Biochemist: Which surface of the target does this binder cover? The target is SsrA-binding protein from Enterobacterales, and the design is a 64-residue minibinder.

Target: MKKNYIILNKKIYHDFFIKEEIEAGIILQGWEVKSLRLNKITISNSYVSIFHNSTKVFLLNSNINPLNTICNHIKYNPIRKRELLLNKKEIFLLKNYLNCKGFTIVVIGLYWKKSWCKLKIAVVKGKKKYDKRHLLKKKEWNINKMRLIKKNIKI

Starting binder: DEEEEDEEERYKDLRLAVERMREAYEEGDEETYEILLAYLEDNEDELENFPDLYYAFLSIISLQ

This is the structural model for those sequences.
């Protein structure tokens, strides 16, 4: 099924080397789900936090604007921390990368999988001027390698 | 195939939510427990499709 994005930060793919992408569940309240159906979320300042002695992973600083039709008797917090649903293997992977120098976790976006929301996050390393040149050389090498393989297919 | 992969993904998310609710109860974290209880109640129709998870959910709320 094709992903139906609520919000997508495509600049992540241009600004960073992606080491690992992880698709997590996210604990949402009913009013938040209604707001997400109308794409009323901001993730520009959001980040993922893993506490030192915990297996809990949170999406922080994500702002979900309530709908005008939400019941006035409901207390809501648009910027509450939102716990992510990741298995122990995925949490261990994230912790291992965060122990390595130069890696960070970024939010790529949110999307609908049928009726439920998923958060796409990535372990990334920043791109610098000379790092981009190395990536271009690697891509060029891979293209040349594929040409050589095609020449050698006939026997 | 896509439907089976989606069902496996949903099972994973629901199982993790049930596990987190039990952990919150055991830790005395009432705020987290209430958020997870509401989340699972809002998705109870899907949770019912997985009898092992639904039984686990019911067993946790019976501890009250």
């Amino acid at each position: 099924m094709k992903k139906n994005y609520i919000i997508l930060n495509k600049k992540i793919y241009h600004d960073f080397f992606i080491k690992e992408e992880i698709e997590a569940g996210i604990i949402l309240q009913g009013w938040e789900v209604k707001s997400l159906r109308l794409n009323k979320i901001t993730i520009s300042n959001s980040y993922v936090s893993i506490f030192h002695n915990s297996t809990k992973v949170f999406l922080l600083n994500s702002n979900i604007n309530p709908l005008n039709t939400i019941c006035n008797h409901i207390k809501y917090n648009p910027i509450r921390k939102r716990e992510l649903l990741l298995n122990k293997k995925e949490i261990f992977l994230l912790k291992n990368y965060l122990n390595c120098k130069g890696f960070t976790i970024v939010v790529i976006g949110l999307y609908w999988k049928k009726s439920w929301c998923k958060l796409k996050i990535a372990v990334v390393k920043g791109k610098k001027k000379y790092d981009k040149r190395h990536l271009l050389k690697k891509k060029e090498w891979n293209i040349n390698k594929m040409r050589l393989i095609k020449k050698n297919i006939k026997i | 195939d896509e439907e089976e992969e989606d069902e496996e993904e949903r099972y994973k998310d629901l199982r993790l939510a049930v596990e987190r609710m039990r952990e919150a109860y055991e830790e005395g974290d009432e705020e987290t427990y209430e958020i997870l209880l509401a989340y699972l109640e809002d998705n109870e129709d899907e949770l019912e499709n997985f009898p092992d998870l639904y039984y686990a959910f019911l067993s946790i709320i019976s501890l009250q």

Structural biologist: Two binder helices lie across several strands and their neighboring loops. The target offers hydrophobic Ile27, Leu85 and Trp116 there, among charged residues such as Glu23, Glu83, Glu90 and Lys118. Every structure and binding change we discuss is computed, with no confirmation by measurement.

Biochemist: Will the target be bound less tightly after the binder mutations Asp13Leu/Asp29Glu?

Structural biologist: Asp13, on the first helix, forms a salt bridge with target Lys118, while loop residue Asp29 grazes target Lys56. Yes, far less tightly, by prediction. No reliable pose emerges. Losing the salt bridge is a plausible cause, but the two mutations aren't separated.

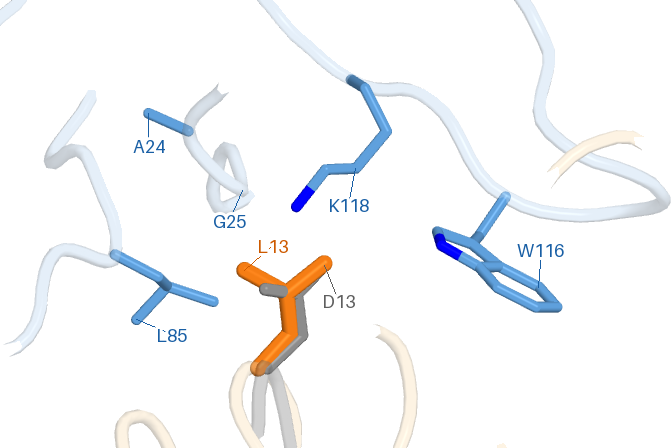
Asp13Leu overlaid on the earlier design's pose, with the old side chain gray, the new one orange, and target residues including Leu85, Trp116 and Lys118 blue. These views use one predicted model apiece and draw its polar contacts as dashes; the text counts only contacts that most of the models share.

Biochemist: Consider Glu9Ser. Does it raise, lower, or preserve binding?

Structural biologist: Glu9, on the first helix, pairs with target Lys118 but also sits near the negative target Glu23. The mutation raises predicted binding, making this variant the current lead. Ser9 hydrogen-bonds to the same lysine, and binder Leu14 and Asn43 gain contact with target Trp116. Serine probably keeps a useful partner while removing charge repulsion.

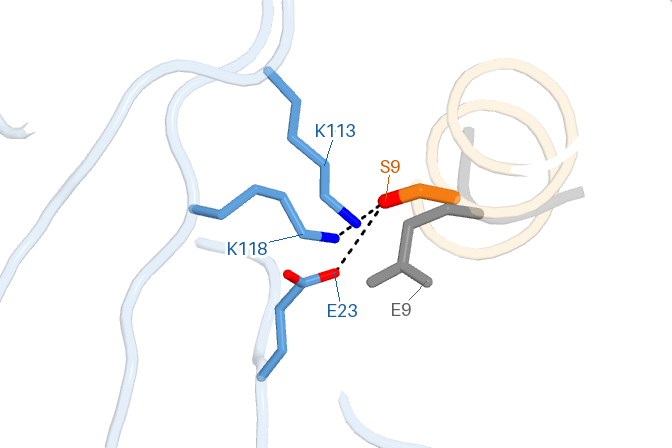
Glu9Ser beside target Glu23, Lys113 and Lys118.

Biochemist: Would Tyr39Lys bind any differently from the current lead?

Structural biologist: Tyr39, on the second helix, rests against target Ile27. Yes, more weakly in the model. Lys39 reaches the backbone of target Ser115 and lies against target Trp116, while binder Ser9 loses its hydrogen bond. A flexible, charged chain seems a poor substitute for a ring covering a hydrophobic residue.

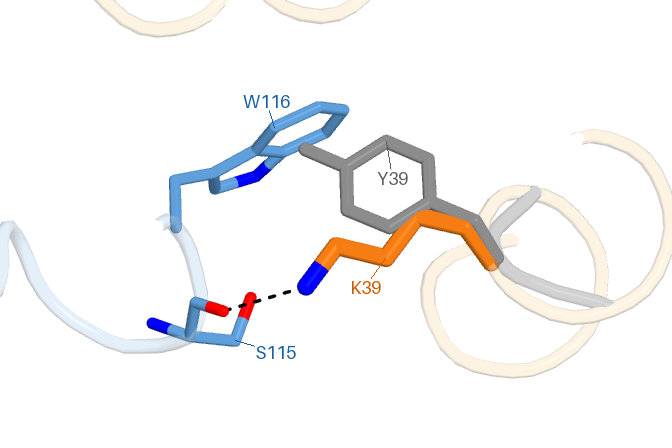
Tyr39Lys near target Ser115 and Trp116, with the old binder overlaid on the new pose.

Biochemist: Is Asp6Asn/Asp13Ile harmful or helpful to the complex?

Structural biologist: Asp6 only brushes target Lys113, whereas Asp13 contacts target Leu85 and pairs with target Lys118. The prediction is very harmful, with no dependable pose. Isoleucine cannot complement the lysine's charge, which may explain it, though Asp6Asn could contribute.

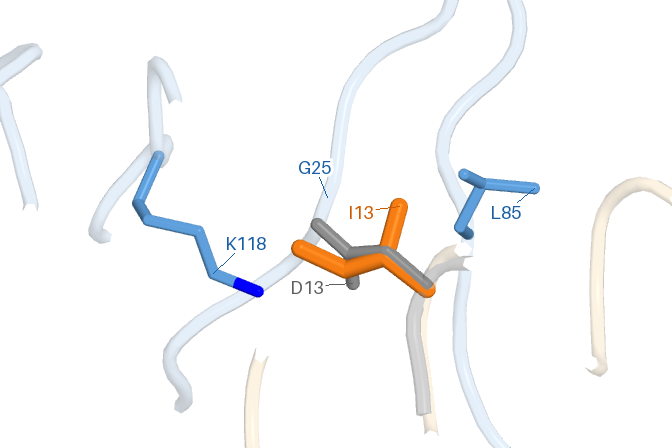
Asp13Ile overlaid on the earlier design's pose, near target Gly25, Leu85 and Lys118.

Biochemist: Will Leu16Phe loosen the hold on the target?

Structural biologist: Leu16, on the first helix, nestles against target Leu85 and Leu86. Yes, computed binding is far weaker, and the binder cannot be placed with confidence. Both side chains are hydrophobic, so I suspect the larger, rigid ring doesn't fit.

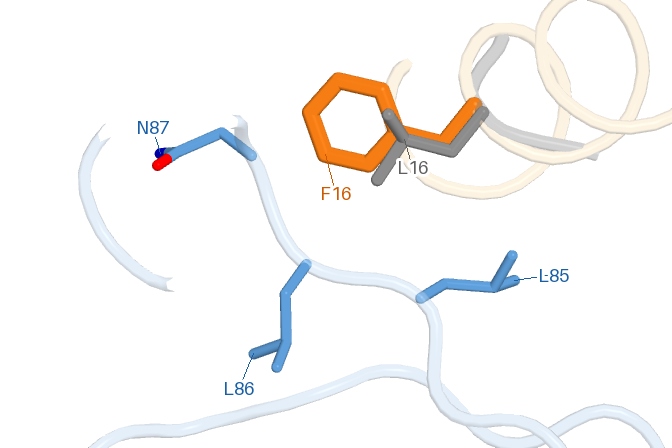
Leu16Phe beside target Leu85, Leu86 and Asn87.

Biochemist: Take Asp6Glu/Asp13Glu. Does binding rise, fall, or hold?

Structural biologist: Again, Asp6 skims target Lys113, and Asp13 meets target Leu85 and Lys118. Predicted binding falls sharply, leaving no trustworthy pose. Both charges are retained, so side-chain length probably matters. The closely engaged position 13 is the likelier culprit, although it isn't changed alone.

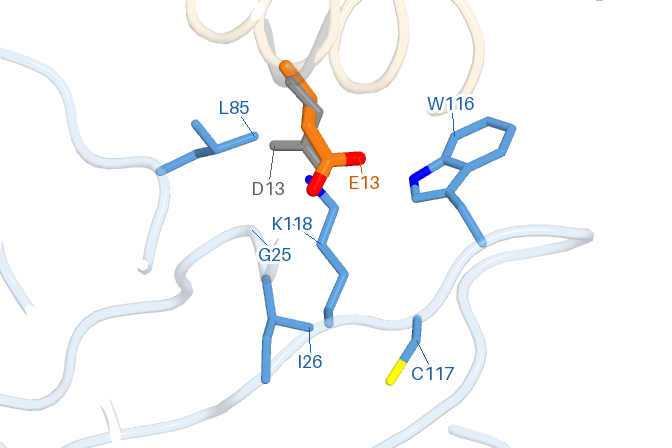
Asp13Glu among target residues including Gly25, Leu85, Trp116 and Lys118.

Biochemist: Would Lys12Arg/Glu46Ala change how well the target is bound?

Structural biologist: Lys12, on the first helix, forms a salt bridge with target Glu90, and Glu46, on the second, leans on target Trp116. Yes, binding is predicted to strengthen, and both mutations join the current lead. Arg12 keeps the bridge and adds a hydrogen bond to the backbone of target Leu85, despite lying near the positive target Lys118. Ala46 only just reaches the tryptophan. Arginine's ability to engage several acceptors may help, but so might removing the glutamate.

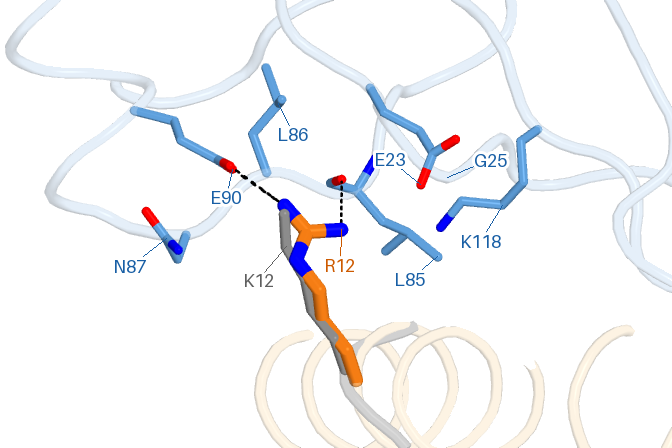
Lys12Arg with target residues including Leu85, Glu90 and Lys118.

Biochemist: Does Gln64Asn help or harm?

Structural biologist: Gln64 ends the binder and has no lasting target contact. Neither; the prediction is roughly neutral, so the current lead stays. Asn64 makes no stable contact either, as one would expect away from the interface.

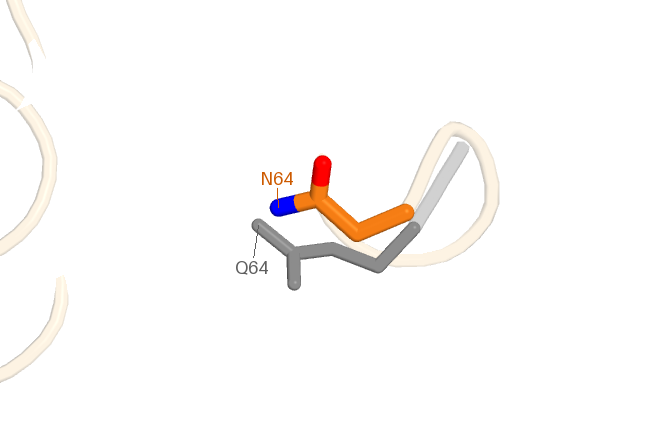
Gln64Asn, with no target residue near enough to draw.

Biochemist: Will the target be held less tightly after Glu19Arg?

Structural biologist: Glu19 is on the first helix, with no consistent target partner. Yes, less tightly in the model. Arg19 just reaches target Lys88. Bringing positive charge toward a lysine could be unfavorable, but so faint a contact doesn't settle the cause.

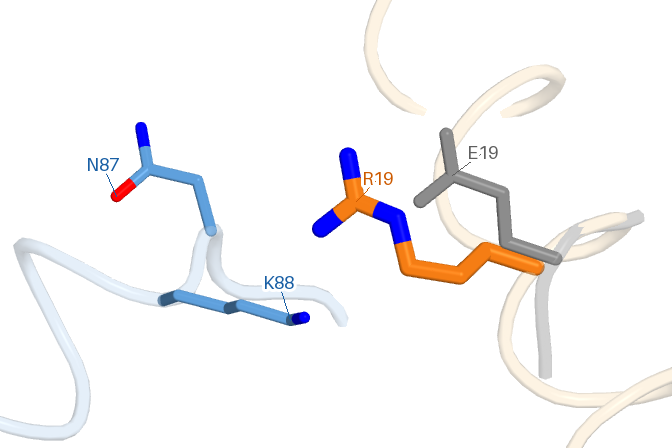
Glu19Arg near target Asn87 and Lys88.

Biochemist: Consider Arg10Leu/Asn43Leu. Is binding raised, lowered, or preserved?

Structural biologist: Arg10 and Asn43, one on each helix, both lie against target Trp116. Predicted binding is greatly lowered. Both leucines still touch that ring, but binder Asp13 and Leu14 lose their packing against it. Adding hydrophobic groups may disturb the fit around the tryptophan, though I can't apportion the blame.

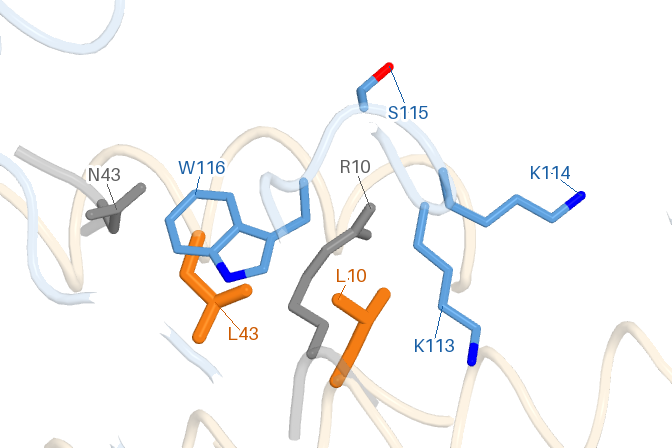
Arg10Leu/Asn43Leu beside target Lys113, Lys114, Ser115 and Trp116.

Biochemist: Would Arg10Leu/Tyr25Lys bind differently from the current lead?

Structural biologist: Arg10 contacts target Trp116, while Tyr25, late in the first helix, has no regular target contact. Yes, far more weakly, by prediction. Leu10 still meets the tryptophan and Lys25 finds no partner, but binder Asp13 loses both its hydrogen bond and its packing with that ring. Binder Asp42 also loses a hydrogen bond to target Gly30. The shared mutation suggests that Arg10 helps organize this region, without proving it.

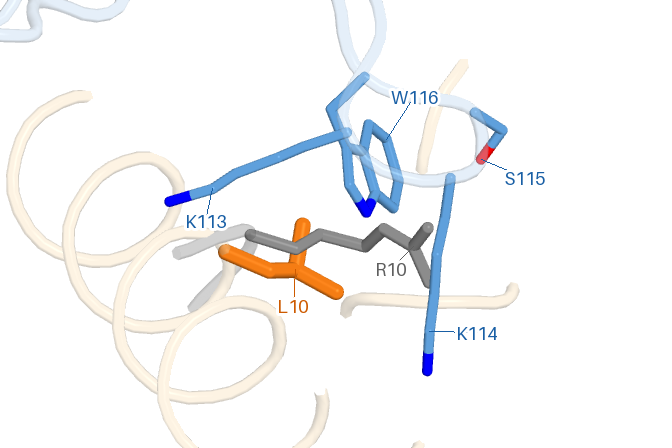
Arg10Leu next to target Lys113, Lys114, Ser115 and Trp116.

Biochemist: Is Arg12Gln/Leu16Phe harmful or helpful?

Structural biologist: Arg12 engages target Glu90 and the backbone of target Leu85, and Leu16 covers target Leu85 through Asn87. It is computed to be very harmful, and no convincing pose results. Leu16Phe alone has a similar effect, so I can't tell what losing the arginine adds.

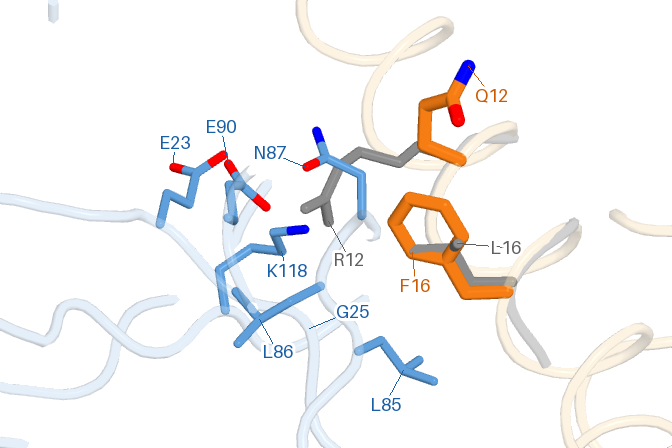
Arg12Gln/Leu16Phe with target residues including Leu85, Leu86, Asn87 and Glu90.

Biochemist: Will Leu36Val/Asp42Leu leave the target less tightly bound?

Structural biologist: Both sit on the second helix, where Leu36 contacts target Ile27 and Asp42 hydrogen-bonds to the backbone of target Gly30. No, more tightly, according to the prediction, and this becomes the current lead. Val36 scarcely reaches the isoleucine, while Leu42 settles against the glycine. Binder Tyr39 gains packing with target Leu28, and binder Arg20 with target Glu83. Leucine may suit the exposed surface at glycine, or the smaller valine may let the helix seat better.

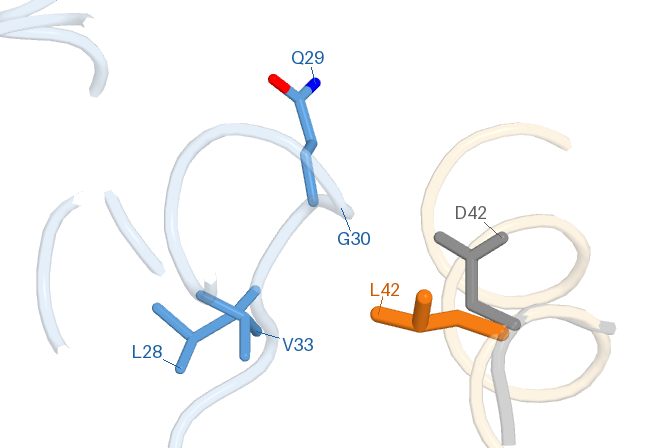
Asp42Leu beside target Leu28, Gln29, Gly30 and Val33.

Biochemist: Take Ile35Leu/Ala46Leu. Does it raise, lower, or preserve binding?

Structural biologist: Ile35, on the second helix, grazes target Ile27 and Arg80, and Ala46 now rests on target Trp116. It preserves modelled binding and isn't carried forward. Leu35 meets target Gln29 and Leu46 stays on the tryptophan, which binder Tyr39 also reaches, but binder Glu5 loses its salt bridge to target Lys113. The gains and losses may cancel.

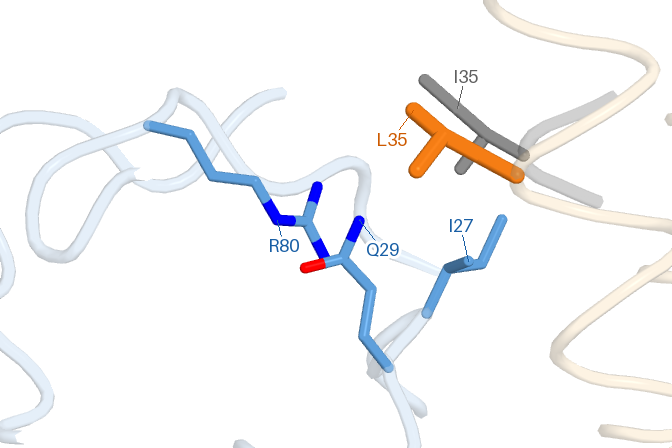
Ile35Leu near target Ile27, Gln29 and Arg80.

Biochemist: Would Arg15Lys/Thr32Val make any difference to binding?

Structural biologist: Arg15 has no persistent target contact in the current lead, and Thr32 lightly touches target Glu83. No, essentially none is predicted, so the lead is unchanged. Neither new residue engages the target steadily, which probably explains the tolerance. A new salt bridge from binder Glu23 to target Lys56 brings no evident net benefit.

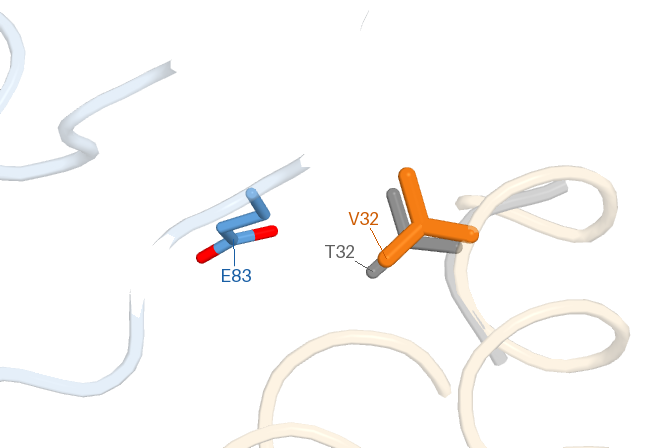
Thr32Val near target Glu83.

Biochemist: Does Ser9Glu/Arg10Leu help or harm the complex?

Structural biologist: Ser9 hydrogen-bonds to target Lys118, and Arg10 lies along target Trp116. It is predicted to do harm. Glu9 forms salt bridges with target Lys113 and Lys118, but is back beside target Glu23. Leu10 keeps contact with the tryptophan, while binder Asp13 loses packing there and on target Leu85. Renewed repulsion and a disturbed Asp13 could both contribute.

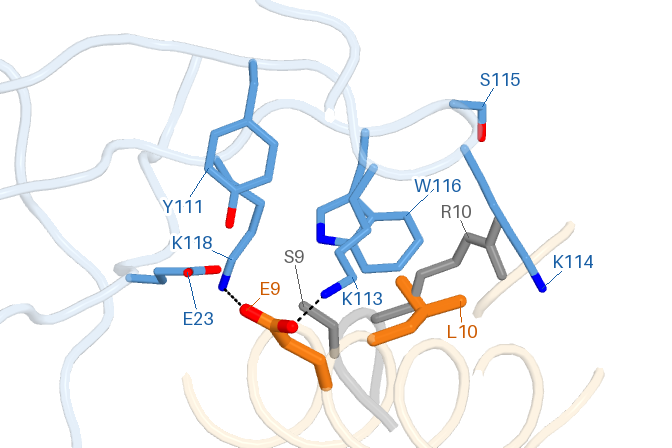
Ser9Glu/Arg10Leu with target residues including Glu23, Lys113, Trp116 and Lys118.

Biochemist: Will binding be weaker after Leu14Phe?

Structural biologist: Leu14, on the first helix, sits against target Trp116. Yes, the model expects weaker binding. Phe14 touches the same residue, so the contacts don't explain it. The bulkier ring may simply fit less well.

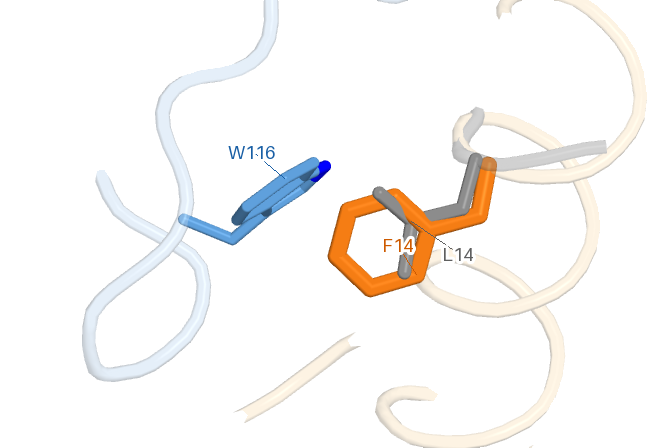
Leu14Phe beside target Trp116.

Biochemist: Consider Arg10Glu/Val36Met. Does binding rise, fall, or hold?

Structural biologist: Arg10 flanks target Trp116, and Val36 makes only glancing contact with target Ile27. Computed binding falls. Glu10 stays on the tryptophan and Met36 reaches target Ile27 and Glu83. However, binder Arg12 loses its hydrogen bond to the target backbone, and binder Arg20 loses packing on target Lys56 and Glu83. Either the charge reversal or the longer methionine might shift the binder.

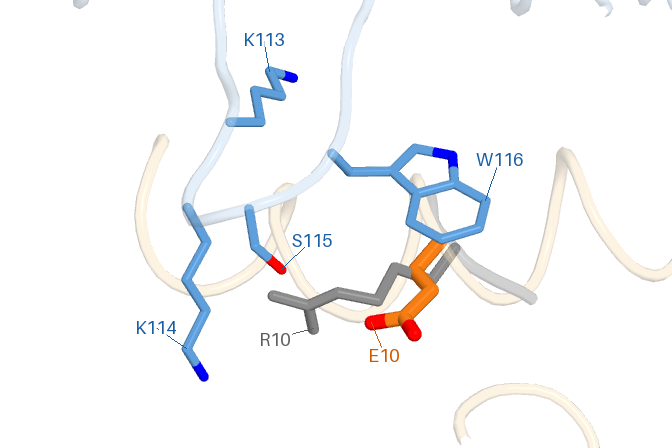
Arg10Glu near target Lys113, Lys114, Ser115 and Trp116.

Biochemist: Which design comes out best overall?

Structural biologist: The one carrying Glu9Ser/Lys12Arg/Leu36Val/Asp42Leu/Glu46Ala. It is predicted to bind far better than the starting design, and its interface is modelled with confidence.

Final binder: DEEEEDEESRYRDLRLAVERMREAYEEGDEETYEIVLAYLELNEDALENFPDLYYAFLSIISLQ

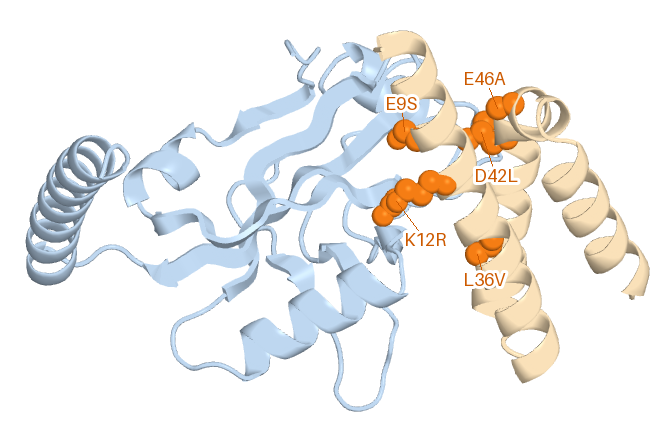
The whole final complex, with the target pale blue, the binder pale orange, and side chains that differ from the start as orange spheres.

Biochemist: So what does this target want from a binder?

Structural biologist: The predictions favor a first helix with closely fitted side chains. Aspartate at binder position 13 links target Lys118, Trp116 and Leu85. Leucine suits position 16, against target Leu85 through Asn87, and position 14, against target Trp116. Small, neutral serine suits position 9, near the oppositely charged target Glu23 and Lys118. Arginines at 10, 12 and 20 meet target Trp116, Glu90 and Glu83, respectively, though position 20 is never varied.

On the second helix, they favor tyrosine at 39 over target Ile27, Leu28 and Leu85. Leucine at 42 is favored together with valine at 36, and alanine at 46 together with arginine at 12. Peripheral binder positions 15, 32, 35 and 64 appear to tolerate similarly sized replacements.

The predictions argue against phenylalanine at 14 or 16, arginine at 19 and lysine at 39. They also discourage replacing binder Arg10 or Asp13, although that evidence comes entirely from paired mutations.